Engineer: The target is a DUF952 domain-containing protein from Kordiimonas sp., possibly just one domain of it: MTEQPIFKLMRQEEWQQTAACTHFSGSADDKRDGFIHFSAGDQVVATAEKYFGDCETLHVLTIDTGKLPADALKWEASRGGALFPHLYAPMPLSAVARHDIVKRKDGGWRQLYEIEGIV

The starting design is a nanobody, numbered sequentially along its chain: QVQLQESGGGLVQAGDSLRLSCAASGRTPNLYTMGWFRQAPGKEREFVAASDEYTSIADSVKGRFTISRNNAKNTVYLQMNSLKPEDTAVYYCVAPVLLSNDDSDVTRVQTYWGQGTQVTVSS

Backbone model:
């Protein structure tokens, strides 16, 4: 079986407050919902364009799912019926395989496709 | 690679002030930001302050701590006033560095931190 990475999108301020922690406890939306929202590779660009259009800079964390608490990661239906990865635990920063900064270009986030695994 | 050197820690009494400094040196990096975290015994590291275009200060120290930066010297300062025993911690300077990629609109990041400087506030 091929295991695909999942991705966390963060705003600059959110990442700054997490940068040297051992765990990420979630964004404001994650805390309200009771789990950390991630995106599969084919969900990242749409998520960025829908929810991060007010940002100039986006932090993208590529997550090795094998380093997440195994029983805490669930794929659950969201609006529209697609399954999204949700983590019901703090995310260990040791699970971050890669960290990229992306600047918005031409009113969008299409340069995200340069990151491995984003389609 | 980047070296971060903190200084200015020490033992003080409650109500005193200290000023911490952190200088970045070595291979001159594309510094993205500079900031401070702290770690009290038995606790996880927590954010204190960062100096970039989105500067912020942790709520627990707002009004008592201020951050400033000398860009010409790649140095960030943390002015700590009205110190309390709960401010006792090792204070770490943190600097995310942009790793250049000539053909990409996407920039990989490497975060560096120093060895820390001890601040101890006695009651």
């Amino acid at each position: 079986m091929t295991e695909q990475p999942i991705f966390k999108l963060m705003r600059q301020e959110e990442w700054q407050q997490t940068a040297a922690c051992t765990h990420f406890s979630g964004s404001a939306d994650d805390k309200r919902d009771g789990f950390i929202h991630f995106s599969a590779g084919d969900q990242v660009v749409a998520t960025a364009e829908k929810y991060f259009g007010d940002c100039e800079t986006l932090h993208v964390l590529t997550i090795d799912t094998g380093k997440l608490p195994a029983d805490a990661l669930k794929w659950e239906a969201s609006r529209g019926g697609a399954l999204f990865p949700h983590l019901y635990a703090p995310m260990p920063l040791s699970a971050v395989a890669r960290h990229d900064i992306v600047k918005r270009k031409d009113g969008g986030w299409r340069q995200l496709y340069e990151i491995e695994g984003i389609v | 690679q980047v070296q971060l050197q903190e200084s200015g820690g020490g033992l003080v009494q409650a109500g005193d002030s200290l000023r911490l400094s952190c200088a970045a040196s070595g291979r001159t990096p594309n510094l993205y930001t500079m900031g401070w975290f702290r770690q009290a015994p038995g606790k996880e590291r927590e954010f204190v302050a960062a100096s970039d275009e989105y500067t912020s200060i942790a709520d627990s120290v707002k009004g008592r701590f201020t951050i400033s930066r000398n860009n010409a010297k790649n140095t960030v300062y943390l002015q700590m006033n009205s110190l309390k025993p709960e401010d006792t911690a090792v204070y770490y300077c943190v600097a995310p560095v942009l790793l250049s990629n000539d053909d990409s609109d996407v920039t990989r990041v490497q975060t560096y931190w120093g060895q820390g400087t001890q601040v101890t506030v006695s009651s």

How does it sit?

Analyst: These structures and binding effects may be plausible, but all are computed, not measured. The binder's CDR3 runs along a target strand, with Thr107 and Val109 making backbone hydrogen bonds to target Ile101 and His99. Binder Val106 packs against target Val102, Glu114 and Ile115, while binder Asp105 forms a salt bridge with target Lys105. CDR1, CDR2 and the framework cover the target helix from Gln12 to Ala19.

Engineer: In the first step, would D52S with T107N cost the binder grip?

Analyst: No, its predicted grip tightens, making this the working design. Ser52 in CDR2 only grazes target Gln12 and Gln16, as aspartate does, and Asn107 keeps the backbone bond to target Ile101. These contacts don't explain the gain.

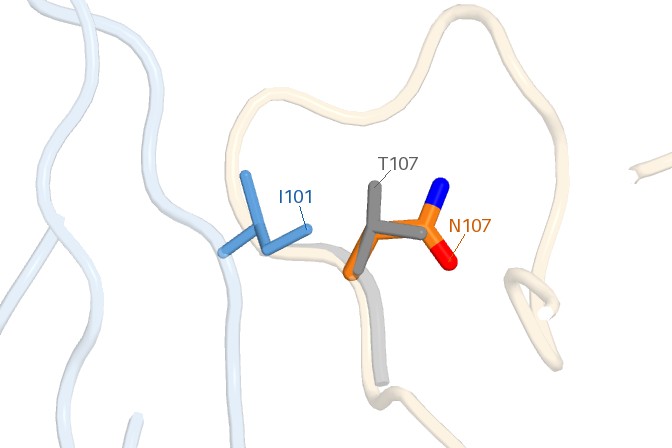
T107N beside target Ile101, with the old side chain gray, the new one orange and target residues blue. Only one of the repeated predictions is pictured each time, with dashes for its possible hydrogen bonds; the text follows the consensus of the predictions, so the two can differ.

Engineer: How do D105F and V106Y affect the favourability of binding?

Analyst: It drops sharply in the prediction, with no reliable pose. Phenylalanine cannot form the salt bridge to target Lys105, and tyrosine may be too big for the valine's site.

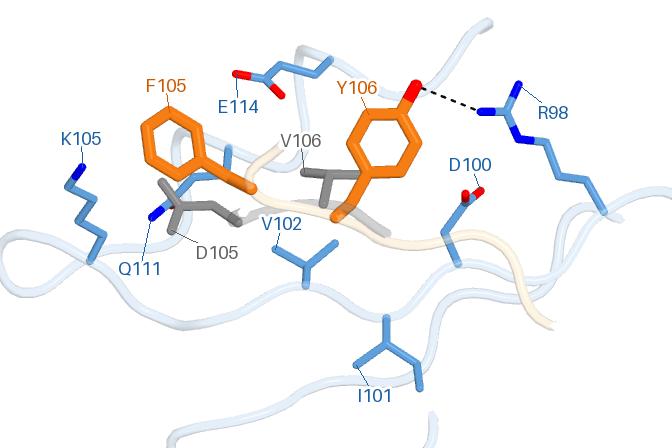
D105F and V106Y near target Val102, Lys105, Gln111 and Glu114.

Engineer: Does a variant with D102P and D105E retain less affinity than the working design?

Analyst: No, it is predicted to hold more, and both mutations carry forward. Pro102 gains a backbone hydrogen bond to target Lys103, which the aspartate hardly touches. Glu105 keeps its own backbone bond there and the salt bridge to target Lys105. Proline may also stiffen CDR3 usefully.

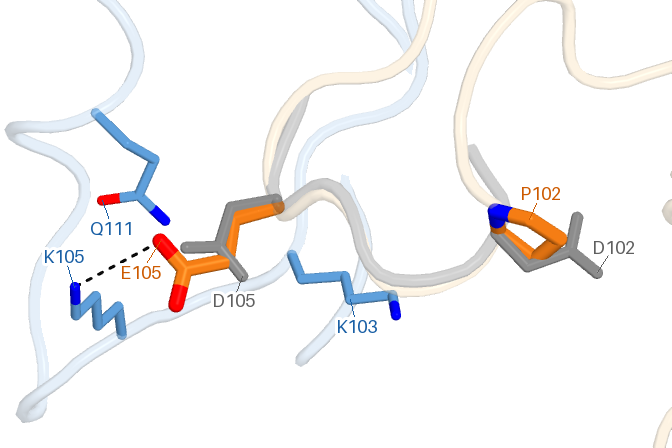
D102P and D105E with target Lys103, Lys105 and Gln111.

Engineer: Do Y32A and P102D weaken or strengthen the association?

Analyst: They weaken it in the model. Tyr32 in CDR1 hydrogen-bonds to target Gln12 and packs on target Ile101, linking helix and strand, but alanine reaches neither. Position 102 also loses its bond to target Lys103, so either mutation could be responsible.

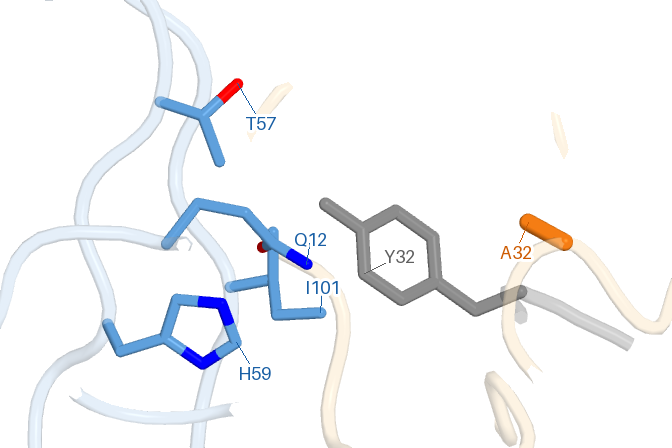
Y32A near target Gln12, Thr57, His59 and Ile101.

Engineer: What would you expect from L98W, E105Y and V106I?

Analyst: Expect much weaker binding. Tyr105 trades the salt bridge for packing along target Lys103 to Lys105, and Ile106 adds target Asp100 to the valine's contacts. Trp98, like leucine, only brushes target Ile101. The extra bulk may strain CDR3.

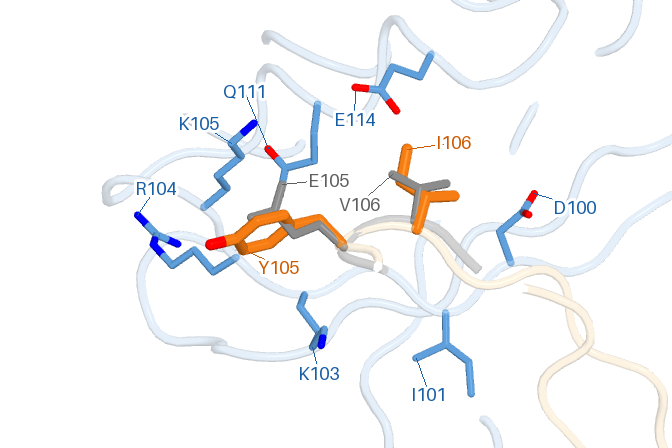
E105Y and V106I near target Asp100, Lys103, Lys105 and Glu114.

Engineer: Would L31I with N107T loosen the grip?

Analyst: Yes, the modelled grip loosens greatly. Position 31 in CDR1 has no lasting contact either way, and Thr107 keeps the bond to target Ile101. However, Pro102 and Glu105 both lose their backbone bonds to target Lys103, suggesting a shifted loop.

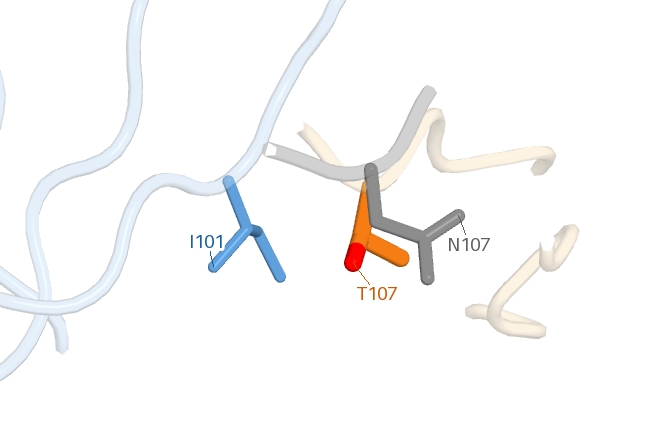
N107T beside target Ile101.

Engineer: How is binding favourability affected by T33G, P102A and E105G?

Analyst: It is predicted to stay about level, and the working design stands. Position 33 makes no steady contact before or after. Ala102 loses the bond to target Lys103, while Gly105 keeps its backbone bond there but gives up the salt bridge. That bridge therefore looks dispensable, though Tyr54's new packing on target Gln12 may compensate.

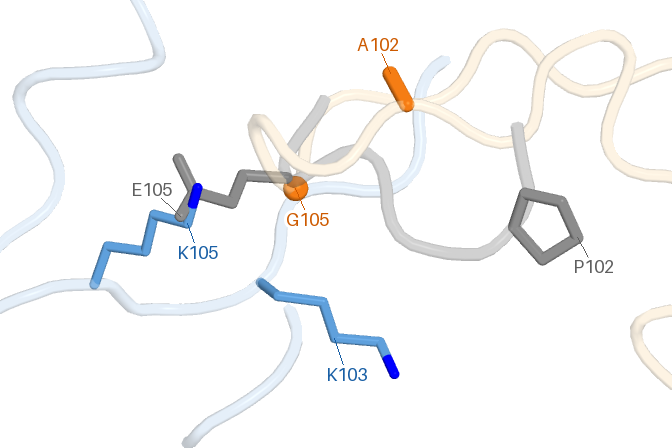
P102A and E105G with target Lys103 and Lys105.

Engineer: With T33K and R108Q, is less affinity retained?

Analyst: Yes, far less is predicted, and no dependable pose emerges. Arg108 packs against target Arg98 despite their like charges, as stacked arginines can. Glutamine may forfeit that, or the long Lys33 may intrude where threonine makes no steady contact.

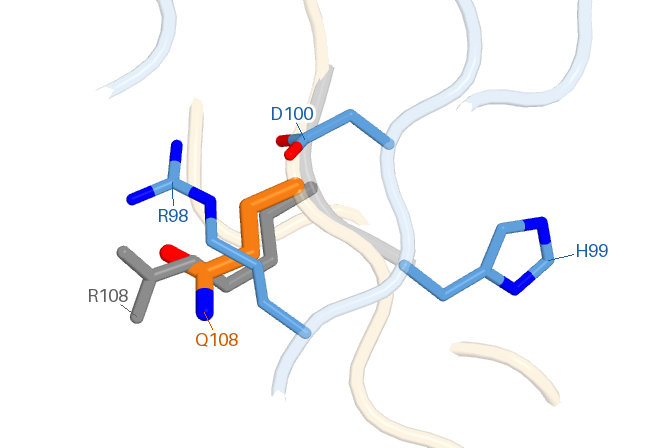
R108Q near target Arg98, His99 and Asp100.

Engineer: Is the association weakened or strengthened by A50M and S104R?

Analyst: It is greatly weakened in the prediction. Ala50 in CDR2 packs on target Gln16. Methionine loses that contact, and framework Phe37 and Phe47 lose packing on the same helix, perhaps through crowding. Position 104 merely goes from skimming target Lys103 to skimming target Glu114.

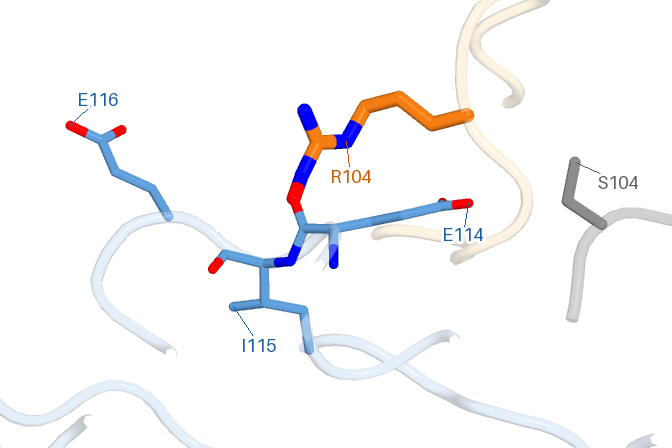
S104R near target Glu114, Ile115 and Glu116, with the old binder laid onto the new pose.

Engineer: What should I expect of Y32E with A50Y?

Analyst: Expect far weaker binding, with no trustworthy pose. Glutamate replaces the ring resting on target Ile101 with a charge, and tyrosine probably overfills the alanine's space by target Gln16.

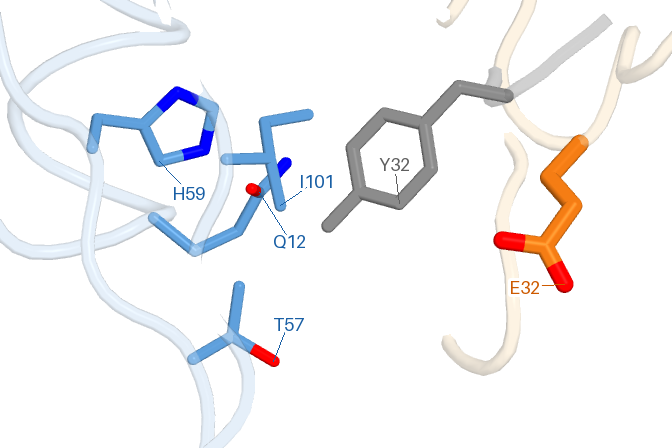
Y32E laid onto the earlier design's pose, near target Gln12 and Ile101.

Engineer: Would the binder lose grip with P96L and V109I?

Analyst: Yes, the computed grip loosens. Pro96 in CDR3 packs on target Trp15, whereas leucine here makes only glancing contacts. Ile109 keeps the backbone bond to target His99 but stops packing on target Asp100, and Tyr32 lets go of target Gln12. The two larger side chains may compete for room near target Ile101.

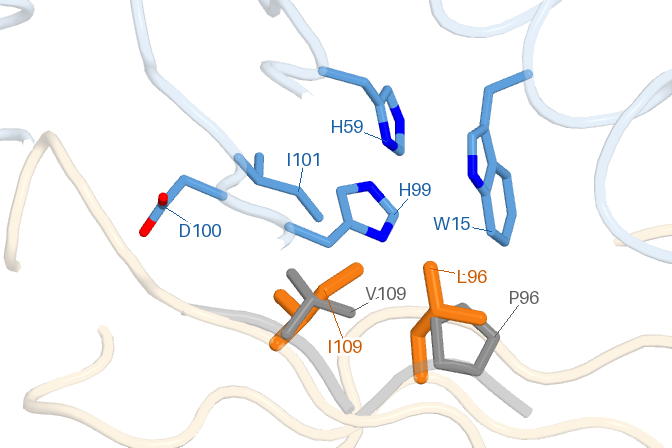
P96L and V109I with target Trp15, His99, Asp100 and Ile101.

Engineer: What happens to binding favourability with Y32L, S56G and P102H?

Analyst: It falls steeply in the model. Leu32 still packs on target Ile101 but loses target Gln12, and His102 loses the bond to target Lys103. Gly56 in CDR2, like serine, scarcely meets target Gln16. No single mutation can be blamed.

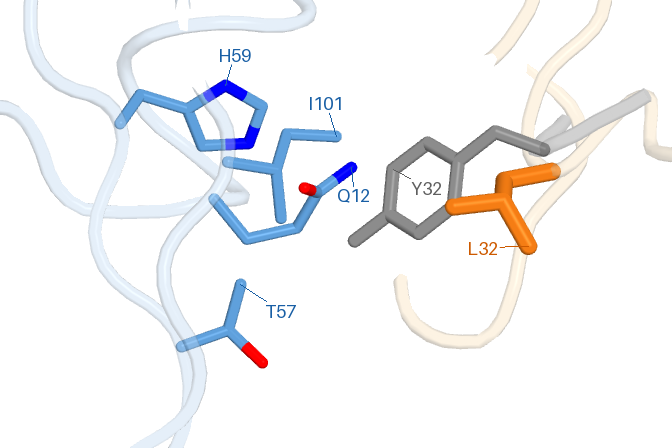
Y32L near target Gln12, His59 and Ile101.

Engineer: Does the binder retain less affinity with E105D, V106L and N107L?

Analyst: Yes, much less by prediction, and its placement is uncertain. Asp105 already works in earlier designs, so suspicion falls on the leucines. One enlarges the valine lying against target Val102 and Ile115, and the other replaces a polar residue paired with target Ile101.

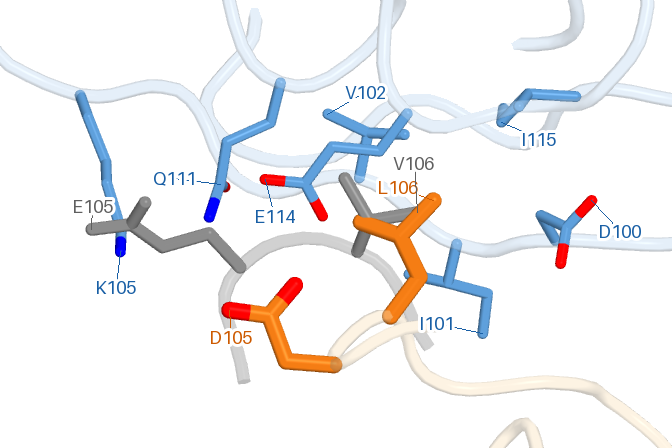
E105D and V106L near target Val102, Lys105, Glu114 and Ile115.

Engineer: Do S52D, D103G and N107S strengthen the association or weaken it?

Analyst: They are predicted to weaken it greatly. Asp52 gains hydrogen bonds to target Gln12 and Gln16, Gly103 loses a faint contact with target Lys103, and Ser107 stays paired with target Ile101. Yet both backbone bonds to target Lys103 vanish, as in the N107T step, hinting that Asn107 helps shape the loop.

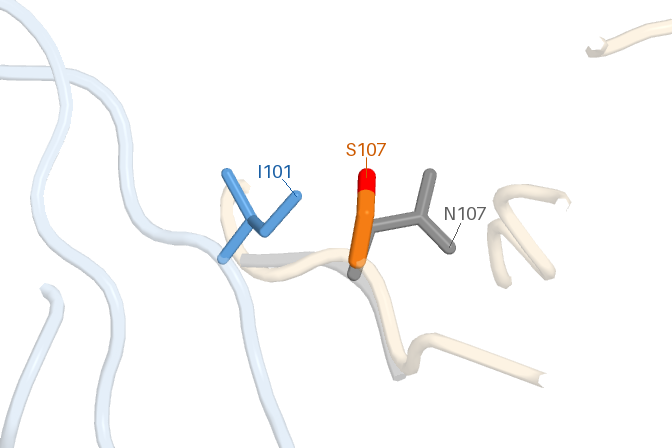
N107S beside target Ile101.

Engineer: What would you expect if Y32R and N107L were applied?

Analyst: Expect a large loss of binding, without a credible pose. Arginine puts a flexible, charged chain where tyrosine covers target Ile101, and leucine removes the amide that may support CDR3. Their effects can't be separated.

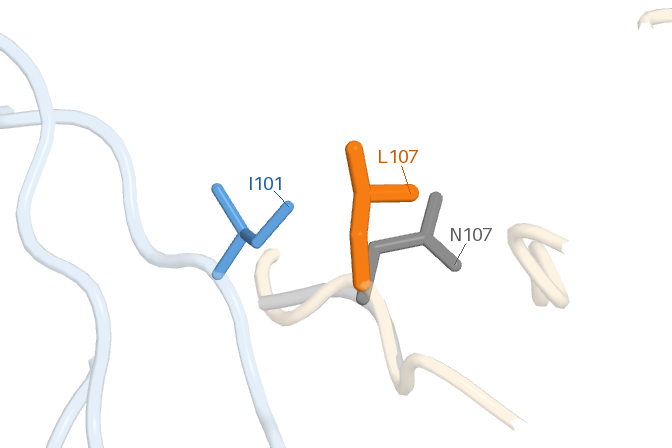
N107L beside target Ile101.

Engineer: Would D103T and R108S cost grip?

Analyst: Yes, the predicted grip is far looser, and the pose is unresolved. Asp103 barely meets target Lys103, while Arg108 packs on target Arg98. Serine is probably too short to replace that packing, though Asp103 could matter for loop shape.

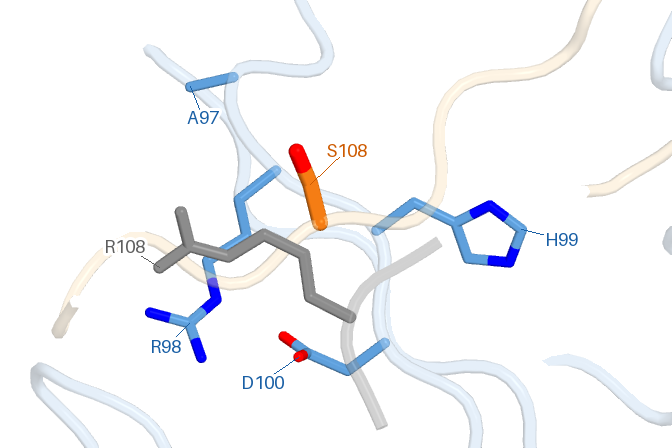
R108S laid onto the earlier design's pose, near target Arg98, His99 and Asp100.

Engineer: How does binding favourability respond to A50V and V106T?

Analyst: The computed favourability goes down sharply, again with no reliable pose. Valine may crowd target Gln16 where alanine fits. Threonine matches Val106 in shape but brings a hydroxyl toward the nonpolar target Val102 and Ile115.

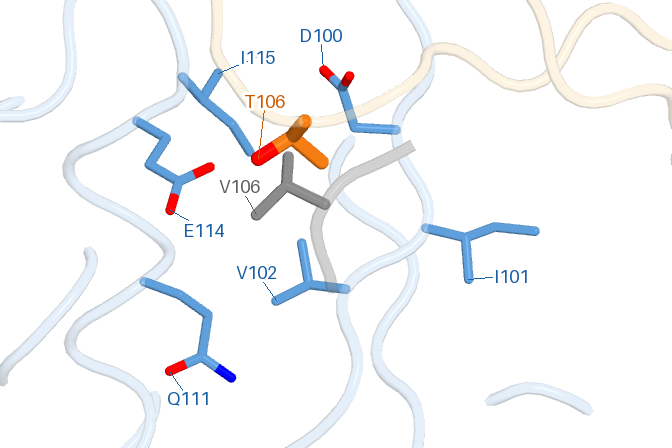
V106T laid onto the earlier design's pose, near target Val102, Glu114 and Ile115.

Engineer: With T33S, P96L and S104L, does the binder retain less affinity?

Analyst: No, it is predicted to hold more and becomes the working design. Leu96 gives up the proline's contact with target Trp15 to pack on target His99 and Ile101, perhaps finding room because position 109 remains valine. Positions 33 and 104 still make little or no contact. Tyr32 stops packing on target Gln12 as Tyr54 starts to, while Ser56 and Arg108 gain hydrogen bonds to target Gln16 and Asp100, respectively. The credit belongs to the combination.

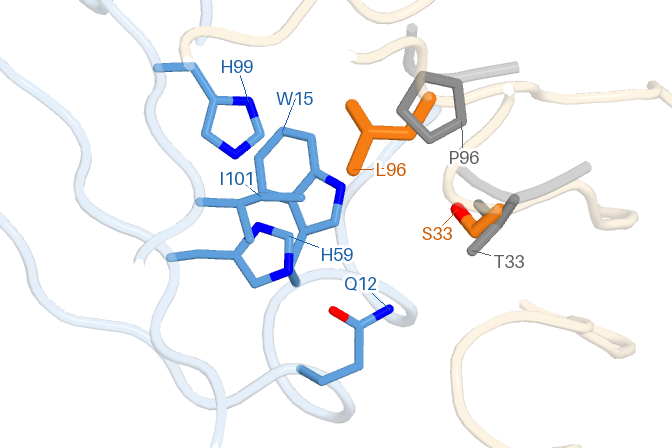
T33S and P96L with target Gln12, Trp15, His99 and Ile101.

Engineer: Which design is best overall?

Analyst: That one, carrying T33S, D52S, P96L, D102P, S104L, D105E and T107N. Its predicted binding is far better than the starting design's, with moderate confidence in the interface.

Its sequence is: QVQLQESGGGLVQAGDSLRLSCAASGRTPNLYSMGWFRQAPGKEREFVAASSEYTSIADSVKGRFTISRNNAKNTVYLQMNSLKPEDTAVYYCVALVLLSNPDLEVNRVQTYWGQGTQVTVSS

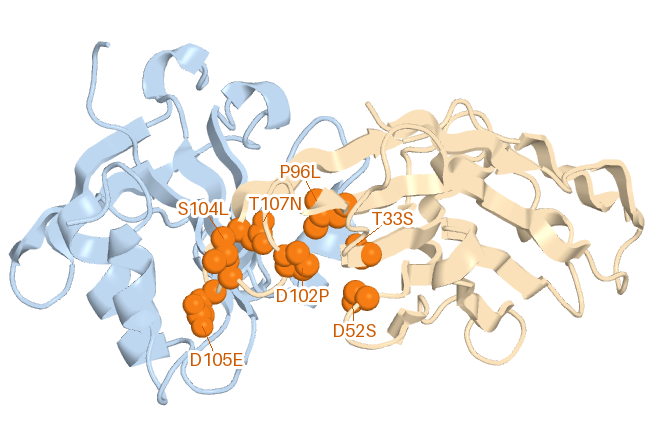
The whole final complex, with the target pale blue, the binder pale orange and side chains that differ from the start as orange spheres.

Engineer: So what does this target want from a binder?

Analyst: The predictions favor a CDR3 whose backbone pairs with target His99, Ile101 and Lys103 through binder positions 109, 107 and 105. They favor a compact, nonpolar Val106 against target Val102 and Ile115, Arg108 along target Arg98, and Tyr32, Leu96 and Val109 packed around target Ile101. Asn107 and Pro102 may help shape the loop, while the salt bridge from position 105 appears optional.

On the target helix, they favor aromatic packing from Phe37, Phe47 and Tyr54, hydrogen bonds from the small Ser52 and Ser56, and room left by Ala50. They discourage enlarging positions 50 and 106, putting an aromatic at 105, and replacing Tyr32, Asn107 or Arg108. Since every step combines mutations, these preferences remain inferences.